# Reading a minibinder's interface with a mycobacterial copper-binding protein

The starting design is an 89-residue, three-helix minibinder, modelled against a copper-binding protein of the plastocyanin/azurin family from Mycobacteriaceae.

Target sequence: MKIATFRKHLALLAAGTLLLAGCSASRPDAQASVTMKPDSGATPSVTAPSAPASGNQVTIDGFAFAPATLKVGVGTTVTWINRDEEPHTVAASDGSFHSPGMGTGASFTHTFSTAGTFDYVCSIHPMMHGTVVVTP

Starting design: SKAELERQIAARAAEFMEMFIEFRAIIRELSKKMSKKDREEIRQLKNELIRKQFQKMWKAKSVKEMDEILKELDREERELLEKAIRYIQ

Predicted structure:
Amino acid sequence: MKIATFRKHLALLAAGTLLLAGCSASRPDAQASVTMKPDSGATPSVTAPSAPASGNQVTIDGFAFAPATLKVGVGTTVTWINRDEEPHTVAASDGSFHSPGMGTGASFTHTFSTAGTFDYVCSIHPMMHGTVVVTP
Amino acid sequence: SKAELERQIAARAAEFMEMFIEFRAIIRELSKKMSKKDREEIRQLKNELIRKQFQKMWKAKSVKEMDEILKELDREERELLEKAIRYIQ
């Protein structure tokens, strides 16, 4: 598939460097491989922490909840903060909480008064998953 | 086999996320080179495209359906990128 190569080429153009290199002379080779270098994408590729993390904050960045699993004690108020350009929500799979749409920089809080495991998703982008583990 | 089907599904979901992440990064860089008005238009088109395709992929019931969604996504992302490039002029 040449699609990933095309996108990497366009990313280089968007960065401004290749616009001067004459790729603007002709577009027909947009499918041609210009040696990769996806810019950092560092945020999305770092969904590595699968272990529960402590604290009371979840960051939404790169269409991911970080940490993906958060461990808190009963009575903790958890804060979600959206750092993406796109809107997101925080919607519990059991229906116990549902944020409004959260634009860039918006926050949502929920206090966990019952021990248990609370899975949630972004209702706009349902592949985005997170979990809060609430201990007694 | 059921295990092979699950591996095929996971691979398509991963490809979908990779395509989306790259597309989002490219649009972000192009947007820096647009007027405020054009940037807002592109942002709204991007957000709607992404919302639609995430919903379709979430509801997909077969690997064939996922493959069709990936082809549609590629086409739509290409179209929006071409539009965005015209705006940086």

Binder helices 1 and 2 meet the target's loops, placing hydrophobic side chains around target F63, P126 and M127 and positive charges beside the acidic D84, E85 and E86. Helices 1 and 3 also lean against the target's helical N-terminal stretch.

All structures and binding outcomes here come from computation, not from measurement. Each trial makes substitutions in the best binder so far, called the parent sequence, and is judged against it.

## 1. What does R24N do to helix 1's grip?

R24N is predicted to weaken binding greatly. Binder R24 lies against target F63 and E86 and forms salt bridges with D84 and E86. Asparagine is shorter and neutral, so it probably cannot do either job, and the variant has no reliable placement on the target.

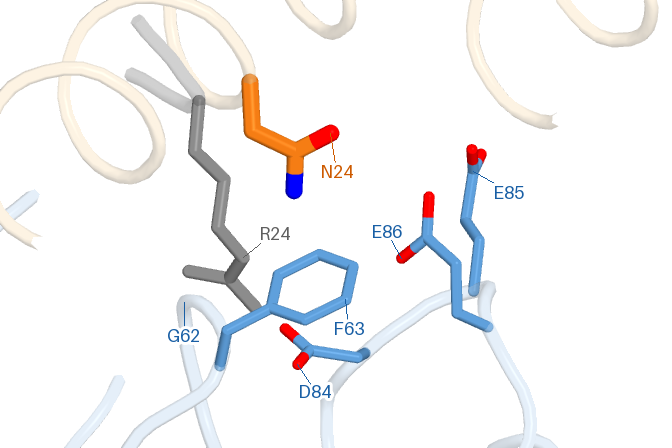
R24N near target F63 and D84 to E86, with the old side chain gray, the new one orange and target residues blue. The close-ups each come from a single predicted structure, whose polar contacts are dashed; a bond that most other predictions lack is treated as absent in the text.

## 2. How does W58I fare in helix 2?

Computed binding goes down. Binder W58 rests on target P126 and M127, whereas with isoleucine the binding arrangement becomes uncertain. A branched side chain may fit this surface less comfortably than a flat ring, at least in this parent sequence.

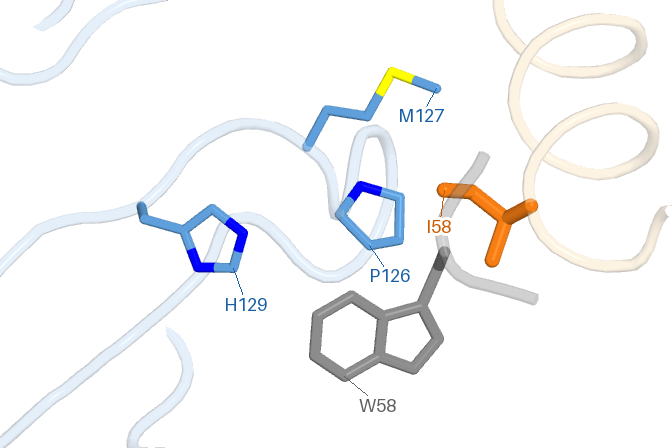
W58I beside target P126, M127 and H129.

## 3. Does E22I make a difference?

Predicted binding is essentially unchanged. Binder E22, in helix 1, only grazes target R7 and K8, and isoleucine makes no lasting contact. The binder shifts, bringing its E6 against target T5 and its I9 against target F6, for no net gain.

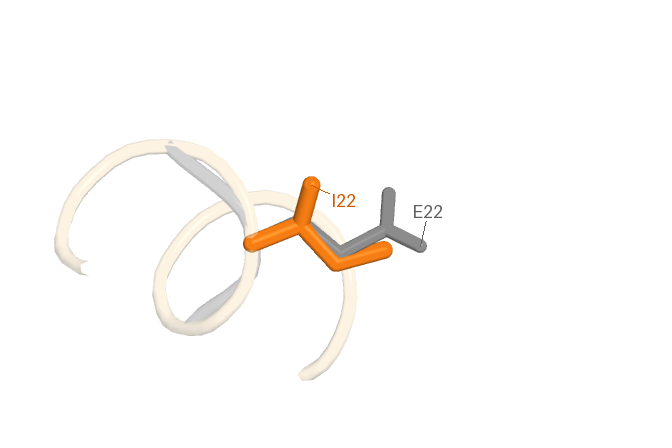
E22I, with the old binder overlaid on the new pose and no target residue near enough to draw.

## 4. What happens with K33F/K46R?

The modelled interface deteriorates. Binder K33, in helix 1, has no stable partner, while K46, in helix 2, forms salt bridges with target E85 and E86. The variant cannot be placed with confidence. Arginine keeps the charge but changes its geometry, and phenylalanine adds hydrophobic bulk; either could be responsible.

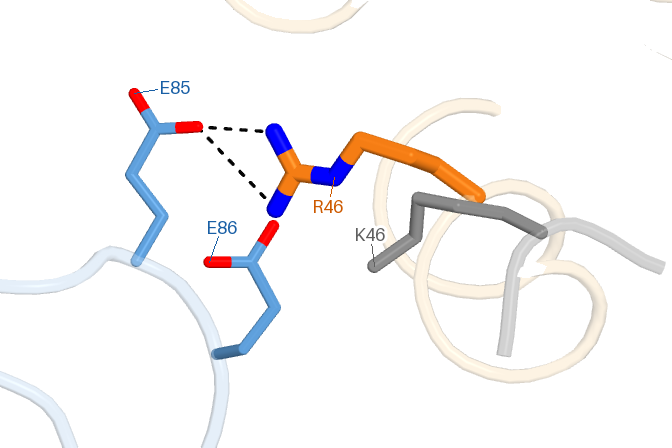
K46R beside target E85 and E86.

## 5. How does helix 3 take R78M?

Computed binding stays about level. Binder R78 leans on target F6, while methionine meets target R7, K8 and A11 in a different pose. One set of contacts appears to replace another of similar worth, and the substitution is not kept.

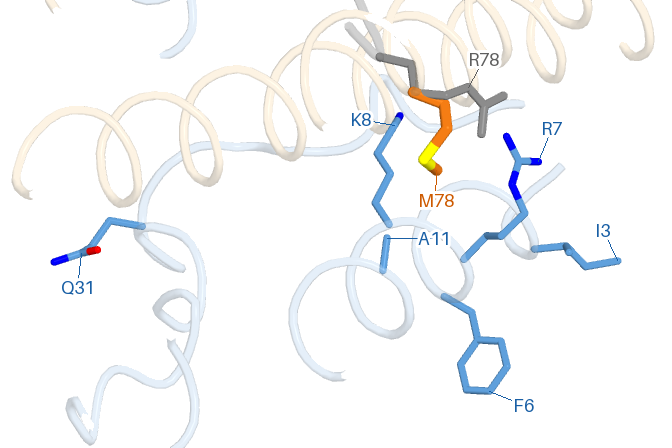
R78M among target I3, F6, R7, K8 and A11.

## 6. What follows from F54D/M57W?

Predicted binding falls sharply. In helix 2, binder F54 sits against target F63 and H125, and binder M57 against target M127. The variant has no dependable pose. Burying aspartate's charge is plausibly costly, and tryptophan may crowd its neighbours, but this trial cannot separate the two.

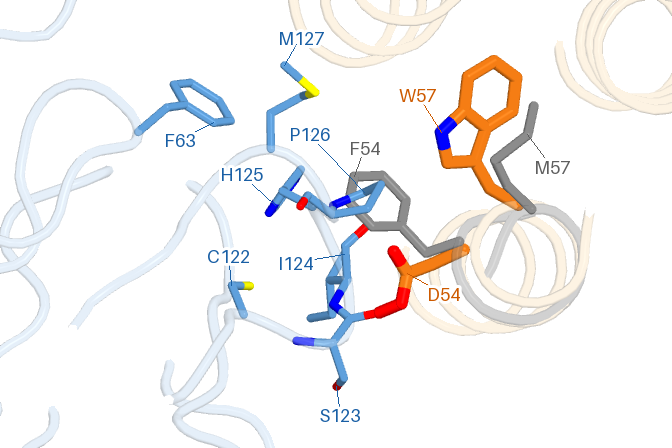
F54D/M57W near target F63, H125, P126 and M127.

## 7. What is the effect of R24W?

The modelled interface deteriorates badly. Tryptophan could in principle cover target F63 as binder R24 does, but it has no charge to pair with target D84 and E86. No trustworthy pose emerges, suggesting that size alone does not satisfy this site.

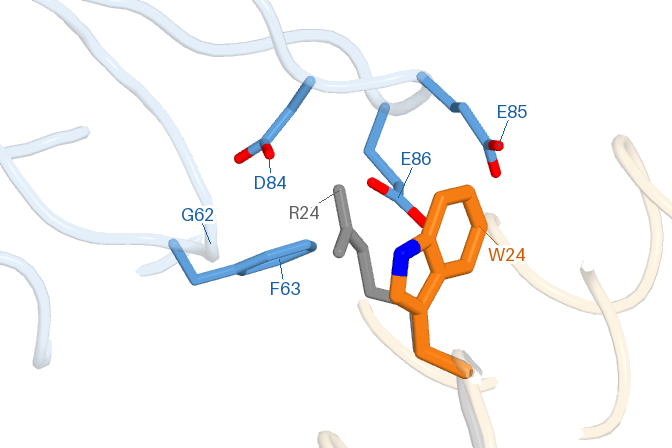
R24W overlaid on the earlier pose, near target F63 and D84 to E86.

## 8. Where does R51A lead?

R51A is predicted to strengthen binding, and it enters the parent sequence. Binder R51, in helix 2, presses against target I124; alanine only brushes I124 and H125, and the binder shifts. Less contact does not itself explain the gain. Perhaps a small, helix-favoring residue lets the helix settle more comfortably against this loop.

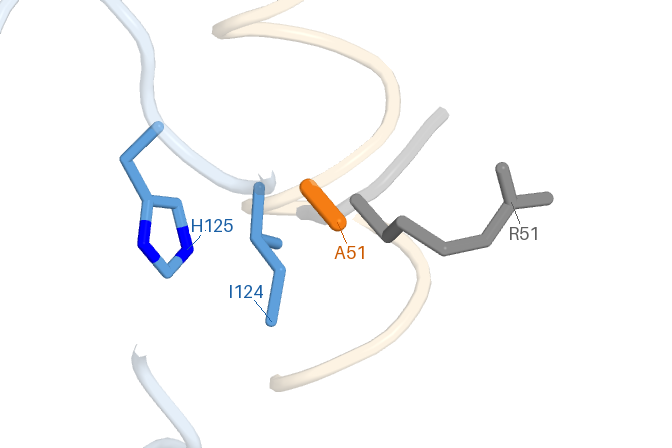
R51A beside target I124 and H125.

## 9. How does R24I/F54H compare?

Computed binding drops steeply. Binder R24 links target F63 to the acidic loop, and binder F54 now touches target F63, H125 and M127. With both replaced, the pose is unresolved. Isoleucine removes a charge and histidine offers a smaller, more polar ring, so both may contribute.

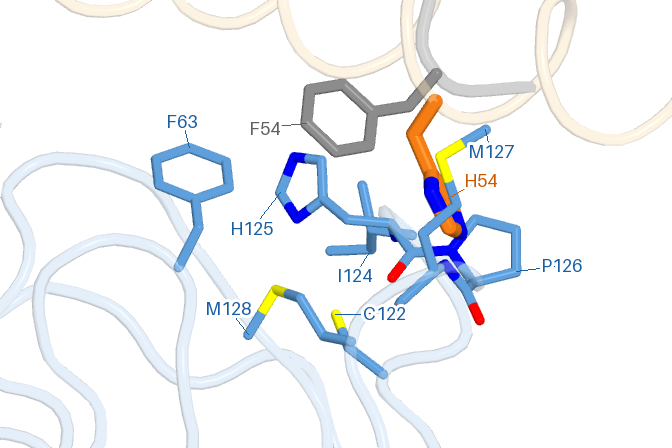
F54H overlaid on the earlier pose, near target F63, H125 and M127.

## 10. What does I21L/W58S change?

The modelled interface improves, and both substitutions are carried forward. In helix 1, binder I21 has no consistent contact, while leucine just reaches target G62. Serine at binder position 58 keeps the contact with target P126 but gives up M127. The pose moves, and binder N47 leaves target P87.

These contacts do not account for the gain, and neither substitution can take sole credit. Still, despite the result for W58I, tryptophan is evidently dispensable in this setting.

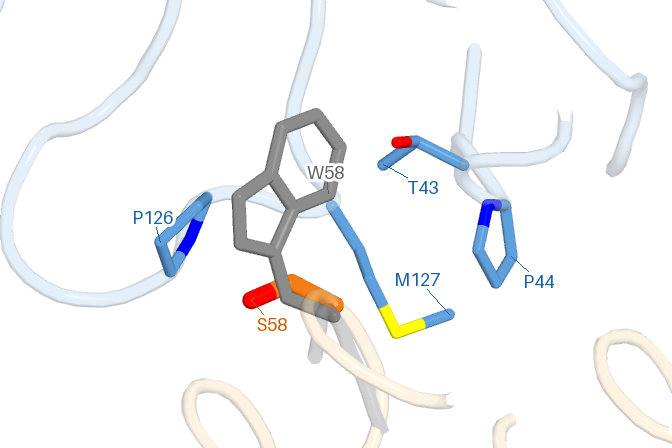
W58S near target P126 and M127, with the old binder overlaid on the new pose.

## 11. How does the binder respond to M17E?

M17E is predicted to weaken binding severely. Binder M17, in helix 1, nestles against target V34 and V46. Glutamate holds neither, and the binder shifts. A likely reason is that valines offer a carboxylate nothing in exchange for the water it must shed.

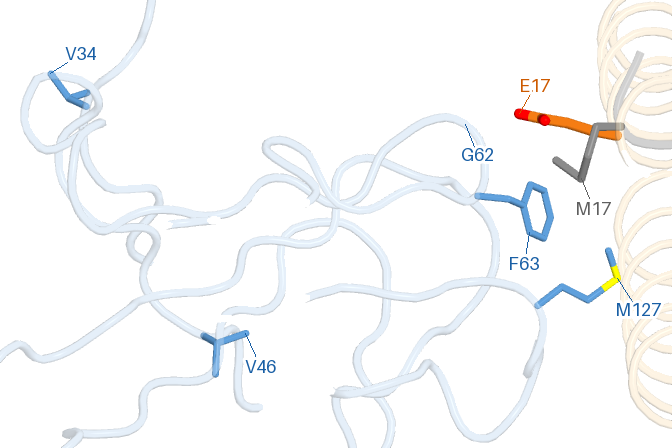
M17E near target V34, V46 and F63.

## 12. What comes of F20V?

Computed binding goes up, so F20V joins the parent sequence. Both side chains reach from helix 1 to target F63. With valine, however, the pose adjusts: binder M17 also meets F63, and binder L21 settles against target G62 and F63. The smaller residue seems to make room for its neighbours to gather around the ring.

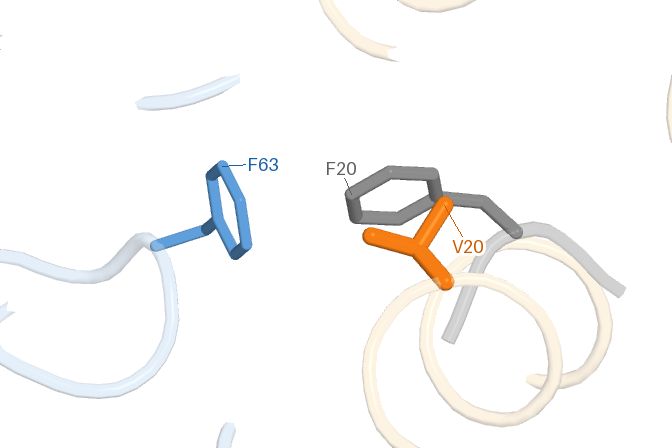
F20V beside target F63.

## 13. Does E15M/E18Q alter the picture?

Predicted binding hardly moves. In helix 1, binder E15 touches target I3, a contact that methionine loses. Binder E18 has no regular partner, and glutamine merely skims target R7. Neither charge appears to matter much, and the parent sequence stands.

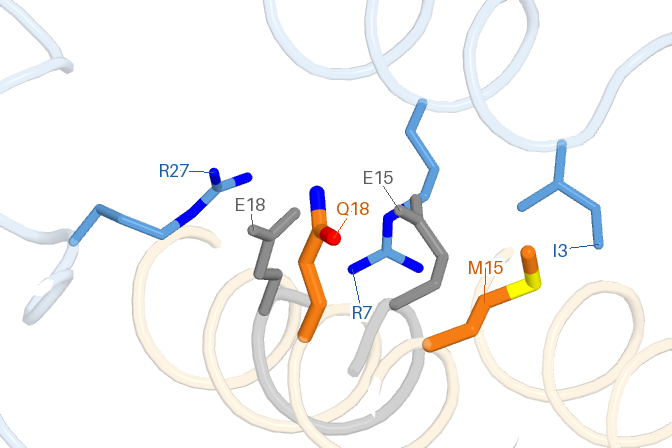
E15M/E18Q near target I3, R7 and R27.

## 14. What does M66I/I85V do in helix 3?

The modelled interface is about as good as before. Binder position 66 makes no persistent contact with either side chain, while shortening binder I85 to valine loses its contact with target T17. That contact seems to contribute little, and the pair is not retained.

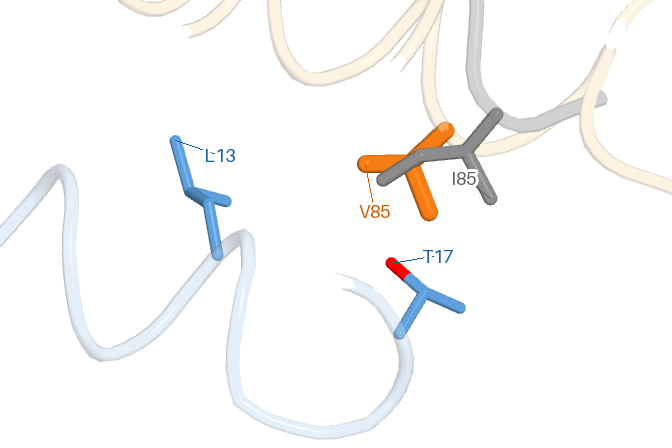
I85V near target L13 and T17.

## 15. How does K33L play out?

Computed binding holds roughly steady. Binder K33 makes only glancing contact with target G22, and leucine finds no stable partner. This part of helix 1 seems to offer a hydrophobic side chain little to grip, so lysine stays.

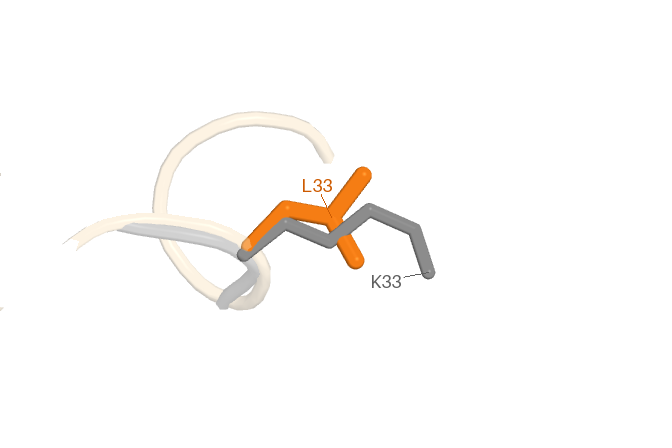
K33L, with the old binder overlaid on the new pose and no target residue within drawing range.

## 16. What does R24Q bring?

Predicted binding weakens. Glutamine still touches target E86 and hydrogen-bonds to it, but arginine's salt bridges and its contact with target F63 are gone. New packing of binder I9 against target A42, and binder R28 against target E85, does not compensate. The hydrogen bond may explain why the loss is milder than with asparagine or tryptophan, though the parent sequence also differs.

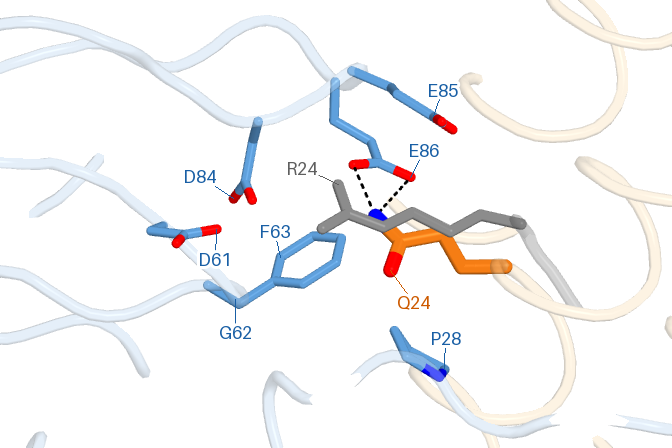
R24Q near target F63 and D84 to E86.

## 17. How does the interface take F54N?

The modelled interface deteriorates dramatically. Binder F54 spans target F63, H125 and M127, and with asparagine no convincing pose remains. This substitution isolates position 54 and suggests that a small polar amide cannot replace its broad hydrophobic ring.

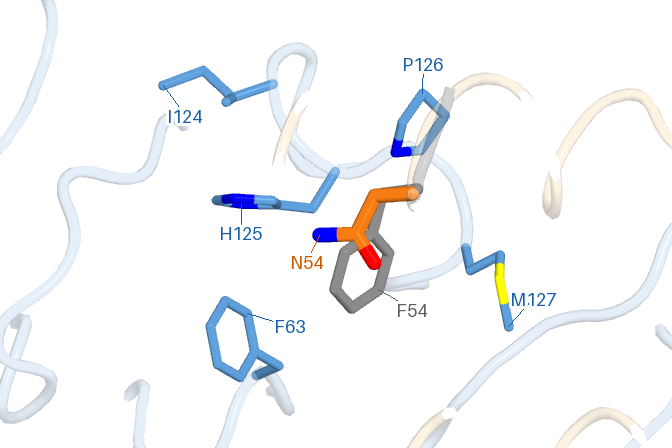
F54N overlaid on the earlier pose, near target F63, H125 and M127.

## 18. What results from M17S/D74L?

Computed binding goes down a long way. Binder M17 lies against target F63, and binder D74, in helix 3, against target F6; the variant's placement is uncertain. Losing methionine's hydrophobic reach would fit the result for M17E, but leucine's share cannot be separated out.

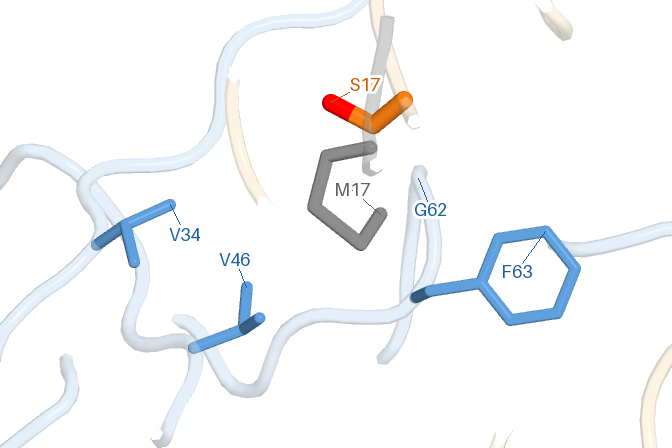
M17S overlaid on the earlier pose, near target V34, V46, G62 and F63.

## 19. What does D74T do?

Predicted binding remains much the same. Threonine meets target F6 as binder D74 does, suggesting that this helix 3 contact does not depend on a negative charge. The parent sequence is unchanged.

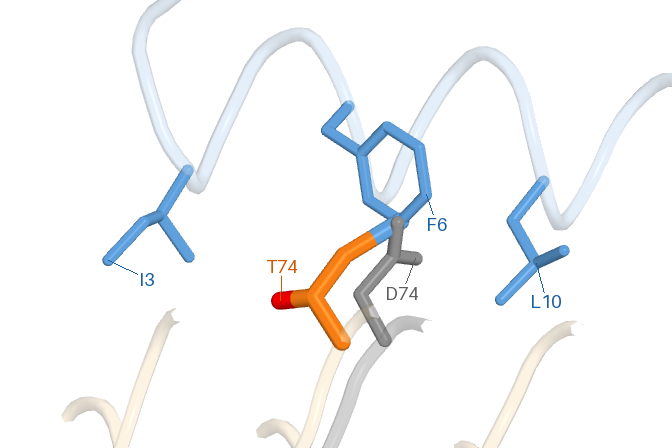
D74T near target I3, F6 and L10.

## What this target wants from a binder

The best design comes from trial 12 and carries F20V/I21L/R51A/W58S. Its predicted binding is far stronger than the starting design's, and its interface is modelled with confidence.

Final design: SKAELERQIAARAAEFMEMVLEFRAIIRELSKKMSKKDREEIRQLKNELIAKQFQKMSKAKSVKEMDEILKELDREERELLEKAIRYIQ

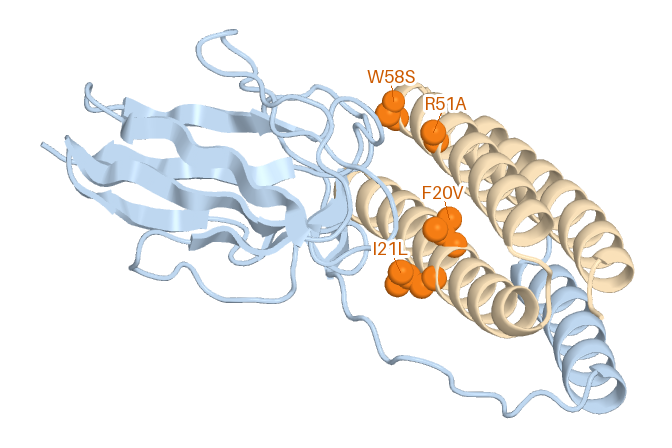
The final complex, with the target pale blue, the binder pale orange and side chains that differ from the start as orange spheres.

The predictions favor a hydrophobic cluster around target F63, supplied by binder M17, V20, L21, I50 and F54. Keep the aromatic ring at position 54 and the long nonpolar chain at 17, since every variant with a polar or charged replacement fares much worse. At position 20, valine is preferred to the bulkier phenylalanine.

At the target's acidic loop, they favor arginine at binder position 24, which pairs with target D84 and E86 while also touching F63. Avoid neutral replacements there. Binder R28 and K46 add salt bridges, though neither is tested alone.

Along the target loop from S123 to M127, binder Q55 hydrogen-bonds to the backbone, and binder F16 and M57 cover target M127. Nearby, the predictions favor small binder residues: alanine at 51, and serine at 58 when paired with L21. Substitutions facing the target's N-terminal stretch mostly make little difference, so the priority is to enclose target F63 and match the acidic loop's charge.